# Designing a minibinder against a Methanobrevibacter HEPN domain

The target was a HEPN domain-containing protein from Methanobrevibacter.

Target sequence: MFTKLIYENKEDLIPDSCDDRCINSTIINRSYYSAYSYSSLWLNNKYNFKVKKSWDFINDNEQYKSEHRQVIDELKYKKQFTCSNKLMECKRIRNIADYEMFHDITDKDVENCFKNMEYIIKKLKLEL

Starting minibinder: QSSEEMARALREFASFARKSGDSEEILKEARKILRDVRDSGGSADSIRELLNLMMAIIIIILS

This is the structural model for those sequences.
């Protein structure tokens, strides 16, 4: 009885709406993911680069590095310093949007991430 | 929120984005469409799905 009552009323307890912060956070997340995925694809296509998985770090006895950090660092190793810095900047803003729920997300934050994505895609396209 | 409404929103966005050369105008239009869908009763999941498709369009245009 009690479990069924909570389940039937869960939508009242968890809003199914997207306020302006939610919209802005969603744009930031998609902008970052698009820039990251394009960078990863560019590195793979041009240099045959593939991110190293957790198991590979263990097998090689190396310090762990996340897949996202590997892409950011590899852009820098390939002399794409501006793209690397802009991707890292977008990652930082995305982390604020995802994990600091009471931190304000401004329209400027959204514009910055979106423009950084545009820059990265256009710049790497020219370097094909 | 119908699949027909989403398809219409995407066609309108694609037409706008192809004609615009300005990323700020494209972002403003994307936000407007997302707010209109929300104000028409769109769920958070519908908004995320629509944005995913809008971003795919943007990447195609940039590529």
């Amino acid at each position: 009885m009690f479990t069924k009552l909570i389940y039937e009323n869960k939508e009242d307890l968890i809003p199914d709406s997207c306020d302006d912060r939610c919209i802005n956070s969603t744009i930031i997340n998609r902008s970052y993911y698009s820039a990251y995925s394009y960078s990863s694809l560019w590195l793979n296509n041009k240099y045959n680069f593939k991110v190293k998985k957790s198991w590979d770090f263990i097998n090689d006895n190396e310090q762990y590095k996340s897949e996202h950090r590997q892409v950011i660092d590899e852009l820098k190793y390939k002399k794409q310093f501006t793209c690397s810095n802009k991707l890292m900047e977008c990652k930082r803003i995305r982390n604020i949007a995802d994990y600091e729920m009471f931190h304000d997300i401004t329209d400027k934050d959204v514009e910055n991430c979106f423009k950084n994505m545009e820059y990265i895609i256009k710049k790497l396209k020219l370097e094909l | 929120q119908s699949s027909e409404e989403m398809a219409r929103a995407l066609r309108e966005f694609a037409s706008f984005a192809r004609k615009s050369g300005d990323s700020e105008e494209i972002l403003k239009e994307a936000r407007k469409i997302l707010r209109d869908v929300r104000d028409s009763g769109g769920s958070a999941d519908s908004i995320r799905e629509l944005l995913n498709l809008m971003m795919a369009i943007i990447i195609i245009i940039l590529s």

Every structure here was predicted, and every verdict on binding was computed from those structures rather than measured.

## Round 1: S23F

We began in the binder's second helix with S23F, which was predicted to destabilize the complex. The serine had rested against the target's F114 and hydrogen-bonded to its E118. Phenylalanine touched both but had no hydroxyl to offer. Losing that bond may explain the result, although the binder's R31 gained a salt bridge to target E111. We kept the starting design as the current lead.

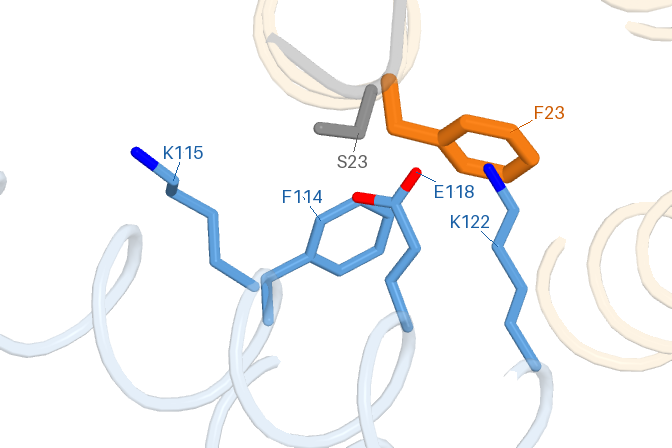
S23F near target F114, K115, E118 and K122, with the old side chain in gray, the new one in orange and target residues in blue. Only one of the repeated predictions is pictured each time, with dashes for its possible hydrogen bonds; the text counts only contacts that most of the models share.

## Round 2: I47L

I47L, in the binder's third helix, was also expected to hurt. Both side chains lay against target C18, while farther away the binder's E24 stopped packing against target K115. Moving a branch can alter how a side chain fits, but the contacts offered no clear explanation. Isoleucine stayed.

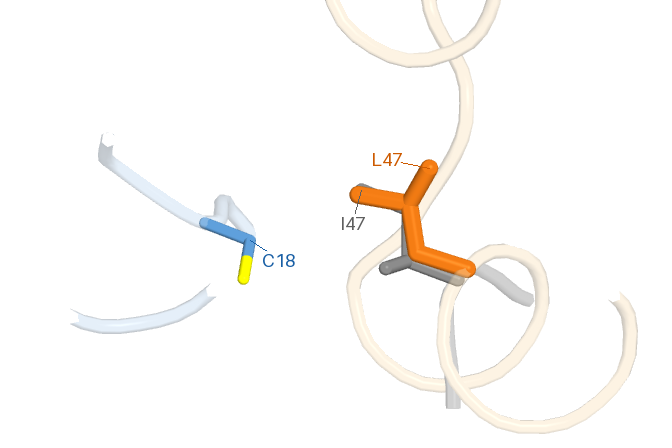
I47L beside target C18.

## Round 3: E24A

Back in the second helix, E24A made no appreciable difference to predicted binding. The glutamate had leaned on target K115 and formed a salt bridge with it, but also sat near the like charge of target E111. Alanine only grazed E111, and the binder's S23 picked up contact with K115. Perhaps losing an attraction and a repulsion together evened out. The current lead stood.

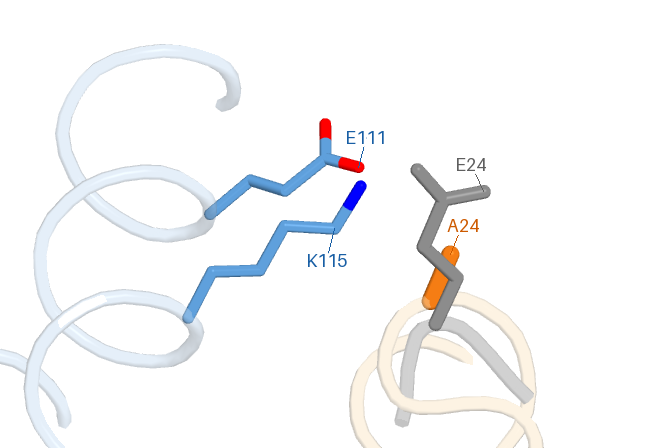
E24A with target E111 and K115.

## Round 4: L27I and L51P

Pairing L27I in the second helix with L51P in the third brought a predicted loss. The binder's L27 had nestled among the target's I27, V110, E111 and F114, and isoleucine kept all but I27. The binder's L51 had covered target T26, I27 and R30, and proline likewise missed I27. So did the binder's R31, despite some new packing elsewhere.

Uncovering that hydrophobic target residue was a plausible cost, as was putting proline in a helix. We could not separate the two substitutions, and neither was kept.

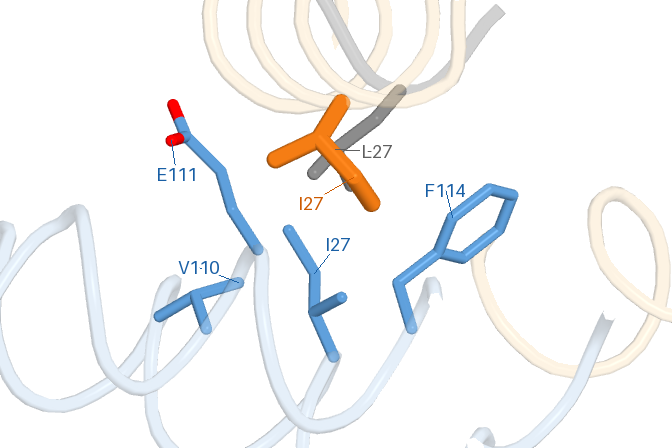
L27I with target I27, V110, E111 and F114.

## Round 5: S23R and L27A

Together, S23R and L27A in the second helix were predicted to destabilize the complex severely. The variant could not be placed reliably on the target, so we had no new contacts to read. Alanine would remove most of the leucine's hydrophobic surface, and arginine would put a long, charged chain where serine had fitted beside target F114 and E118. Either could have been responsible, and both were dropped.

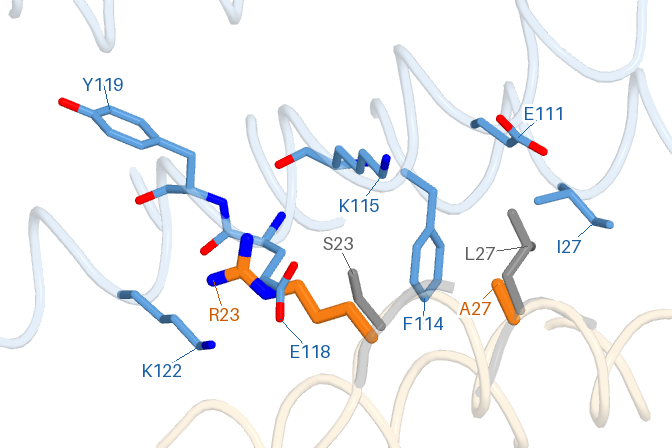
L27A and S23R laid onto the earlier design's pose, with target residues including I27, F114 and E118.

## Round 6: L51K

L51K, alone in the third helix, produced a large predicted loss. Again, no trustworthy binding pose emerged. Leucine had lain across target T26, I27 and R30, so lysine would bring a positive charge onto a partly hydrophobic patch, next to an arginine. That mismatch was a likely cause, and we retained leucine.

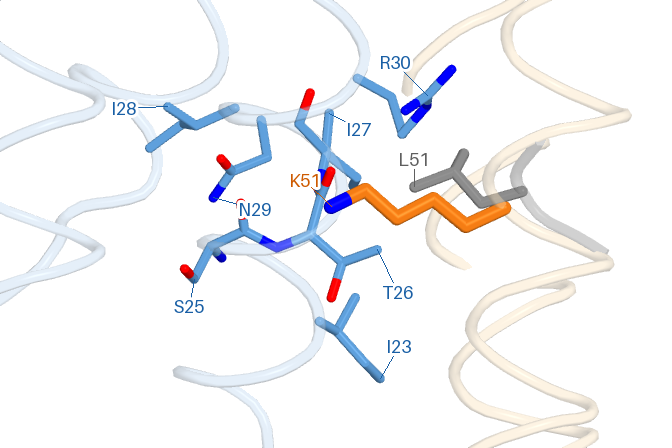
L51K laid onto the earlier design's pose, with target residues including T26, I27 and R30.

## Round 7: L34W and L51E

The combination of L34W in the second helix and L51E in the third was expected to hurt badly. It left the binder's position uncertain. L34 had sat against target I23, where tryptophan might have been too bulky. Glutamate could in principle pair with target R30, but would be a poor cover for the target's I27. Neither explanation was tested alone, and the current lead was unchanged.

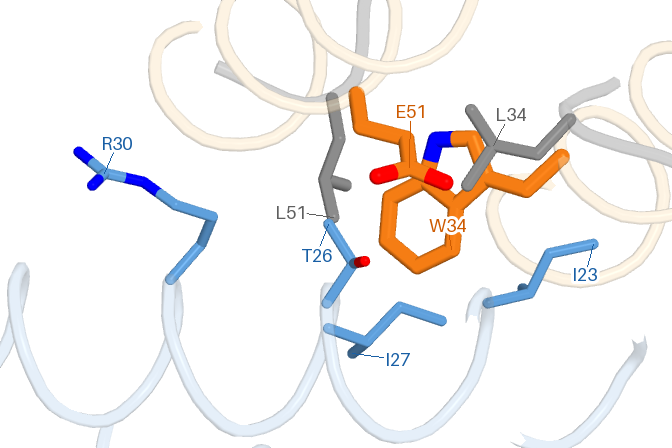
L51E and L34W laid onto the earlier design's pose, with target I23, T26, I27 and R30.

## Round 8: L51D and I58M

With L51D and I58M, both in the third helix, the predicted loss was again large. No dependable pose was found. Aspartate put a short, charged group in place of the leucine, while flexible methionine replaced the isoleucine that had met target F114. We discarded both. Every charged replacement at binder position 51 had fared badly, suggesting a need for hydrophobic packing, though only lysine was tested alone.

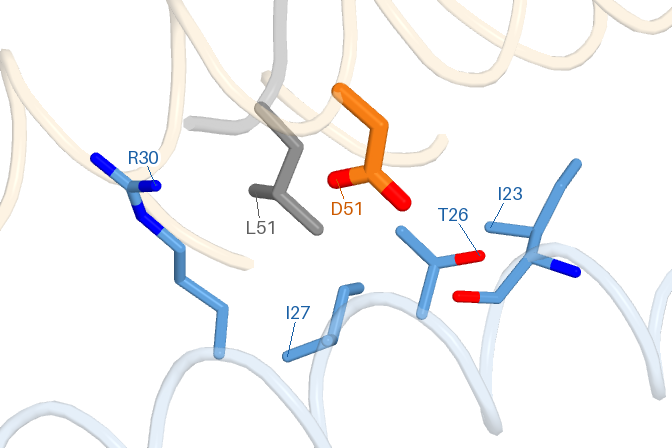
L51D with target I23, T26, I27 and R30.

## Round 9: R31M and L62I

R31M in the second helix, together with L62I near the end of the third, was predicted to stabilize the complex. Methionine preserved the arginine's packing against target I27, V110 and D107. It gave up the salt bridge to D107, but the binder's R35 took that over. Isoleucine kept contact with target E118, while losing the leucine's contacts with I121 and K122 and its backbone hydrogen bond to K125.

Elsewhere, the binder's A44 reached target S17 and its I47 reached target I23, while its L51 left R30. An uncharged side chain may have suited the surface around target I27 and V110, but the credit belonged to the pair. This became the current lead.

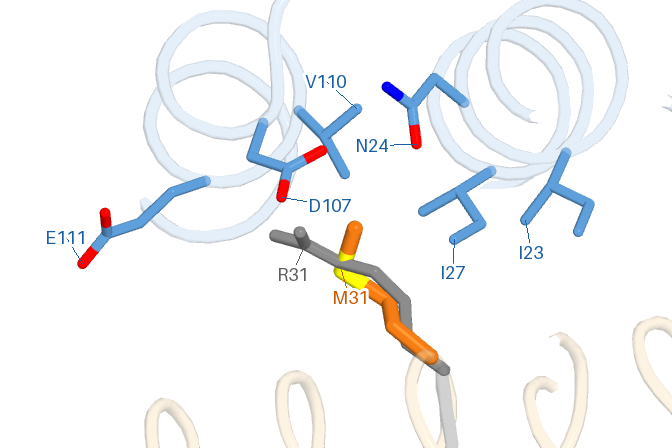
R31M with target residues including I27, D107 and V110.

## Round 10: S43M and A44T

S43M in the binder's loop and A44T just inside its third helix left predicted stability essentially unchanged. Methionine, like serine, only brushed target D16. Alanine had touched target S17 and C18, and threonine added hydrogen bonds to their backbones and to D16. However, packing was lost between binder S23 and target F114, and between binder I47 and target I23, possibly cancelling the benefit. Neither substitution went forward.

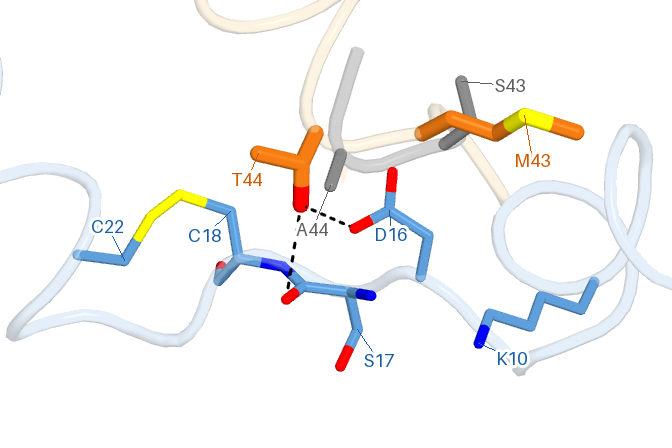
A44T and S43M with target residues including D16, S17 and C18.

## Round 11: I62V

Shortening a side chain in the third helix with I62V was expected to hurt substantially. Valine still met target E118, as isoleucine had. Yet the binder's I47 lost target I23, and its M55 lost target M117. The helix may have settled differently, though these contacts hardly accounted for so large an effect. We kept isoleucine.

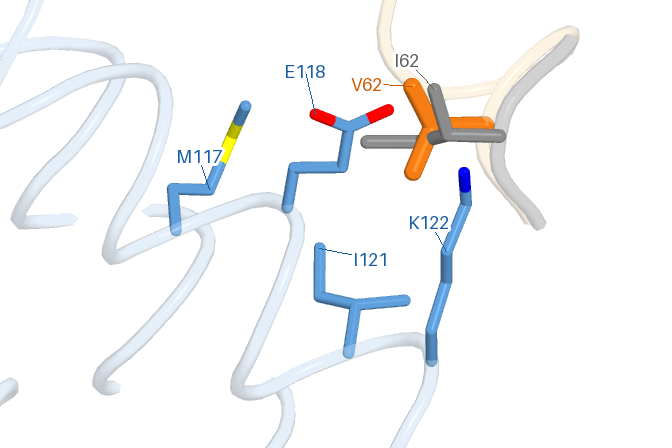
I62V with target M117, E118, I121 and K122.

## Round 12: S43R

In the loop, S43R gave a predicted gain. Serine had scarcely reached target D16, whereas arginine lay against it and formed a salt bridge. The binder's L51 also regained target R30. Methionine had made no such connection in round 10, so the opposite charge probably mattered as well as the length. The arginine joined the current lead.

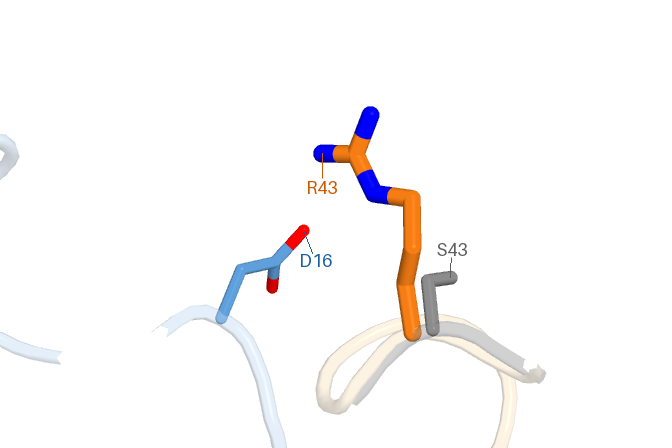
S43R beside target D16.

## Round 13: A44S and A56D

Two substitutions in the third helix, A44S and A56D, were together expected to help. Serine touched target S17 just as alanine had. Position 56 had lacked a consistent partner, and aspartate now formed a salt bridge with target R30, to which the binder's N52 added a backbone hydrogen bond.

Packing shifted too: the binder's L51 traded target R30 for I23, its R35 settled against D20, its L27 lost V110 and its M55 lost M117. The new charge pair was an appealing explanation, but it was never isolated. We carried both substitutions forward.

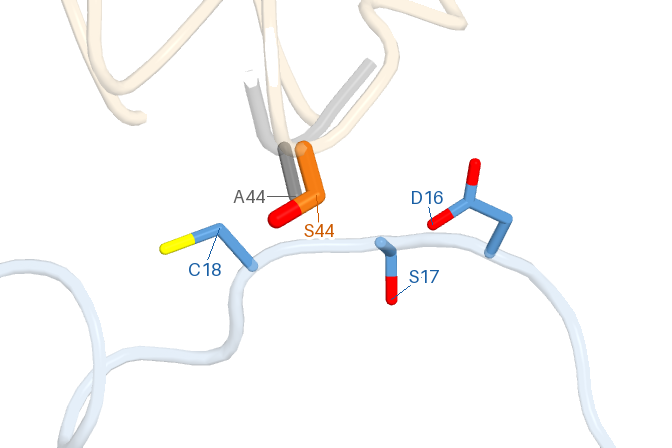
A44S with target D16, S17 and C18.

## Round 14: K28R

The prediction was much the same after K28R in the second helix. Both positively charged side chains made only glancing contact with target E111, which may be why the exchange mattered so little. The binder's M55 gained contact with target F114, but the current lead kept its lysine.

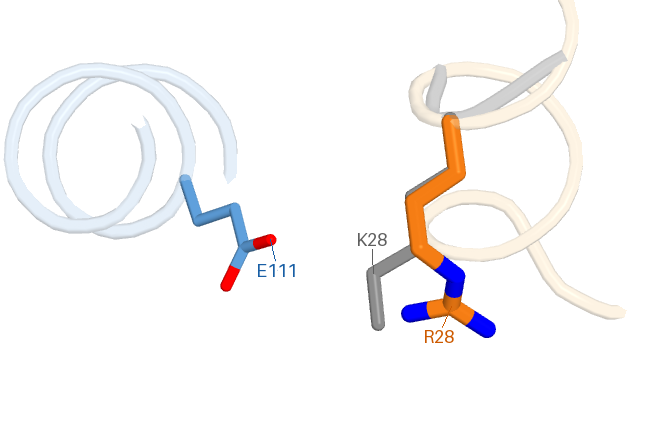
K28R near target E111.

## Round 15: E24L

E24L, in the second helix, was predicted to stabilize the complex. Leucine surrendered the salt bridge to target K115 but packed against both K115 and E111. Even charged residues have hydrocarbon stems that a leucine can cover. Since alanine had made no difference in an earlier background, added packing seemed a better explanation than charge removal alone. This variant became the current lead.

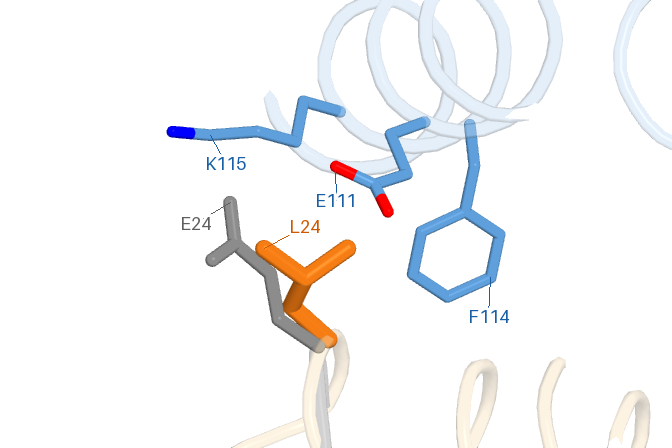
E24L with target E111, F114 and K115.

## Round 16: L27Q

A large predicted loss followed L27Q in the second helix. Leucine had bridged the target's I27 and F114, and glutamine held only F114. Other packing went too: binder M31 with target D107, binder R35 with target D20, and binder I47 with target I23. A polar amide probably suited this hydrophobic site poorly, and leucine stayed.

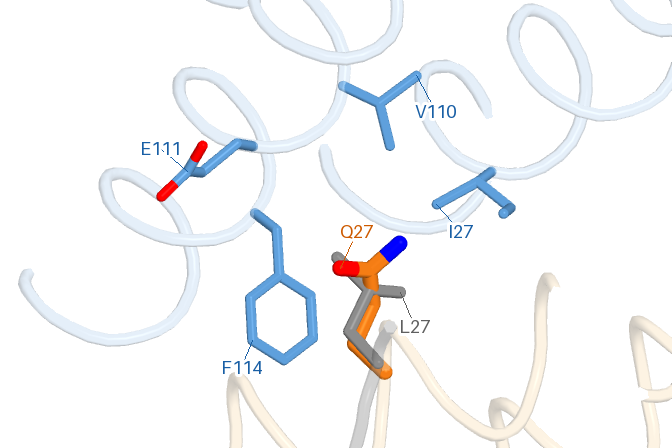
L27Q with target I27, V110, E111 and F114.

## What this target wants from a binder

The best design came from round 15 and carried E24L, R31M, S43R, A44S, A56D and L62I. Its interface was confidently modelled, and it was predicted to bind far better than the starting design.

Final minibinder: QSSEEMARALREFASFARKSGDSLEILKEAMKILRDVRDSGGRSDSIRELLNLMMDIIIIIIS

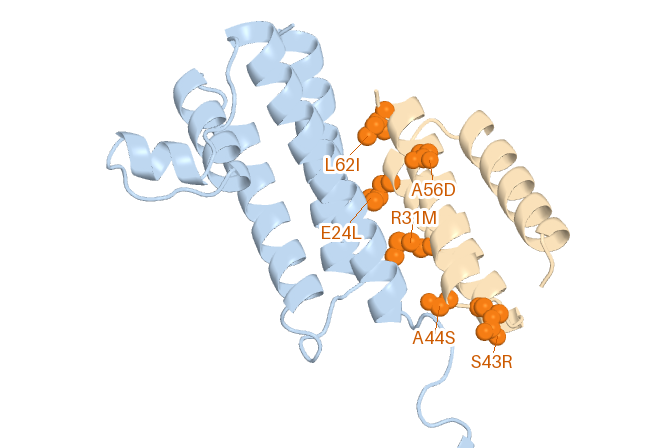
The whole final complex, with the target in pale blue, the binder in pale orange and side chains that differ from the start as orange spheres.

The predictions favored a hydrophobic center, with the binder's L27, M31, L51 and M55 gathered around the target's I27. Beside them, binder L34 and I47 covered target I23, and binder L27 and I58 met target F114. Leucine suited binder position 24, across target E111 and K115, and isoleucine was preferred to valine at 62, against target E118, I121 and K122.

Around that center, the favored design matched the target's charges: binder R43 with target D16, binder R35 and R38 with target D20, R35 also with target D107, and binder D56 with target R30. A small hydrogen-bonding serine at binder position 23 served target E118. The evidence for M31, S44 and D56 came only from paired substitutions.

Above all, the predictions argued against charge at binder position 51 and against a polar or shortened side chain at 27. They also disfavored bulk at 23, leucine at 47 and valine at 62, so even conservative substitutions deserved caution on this surface.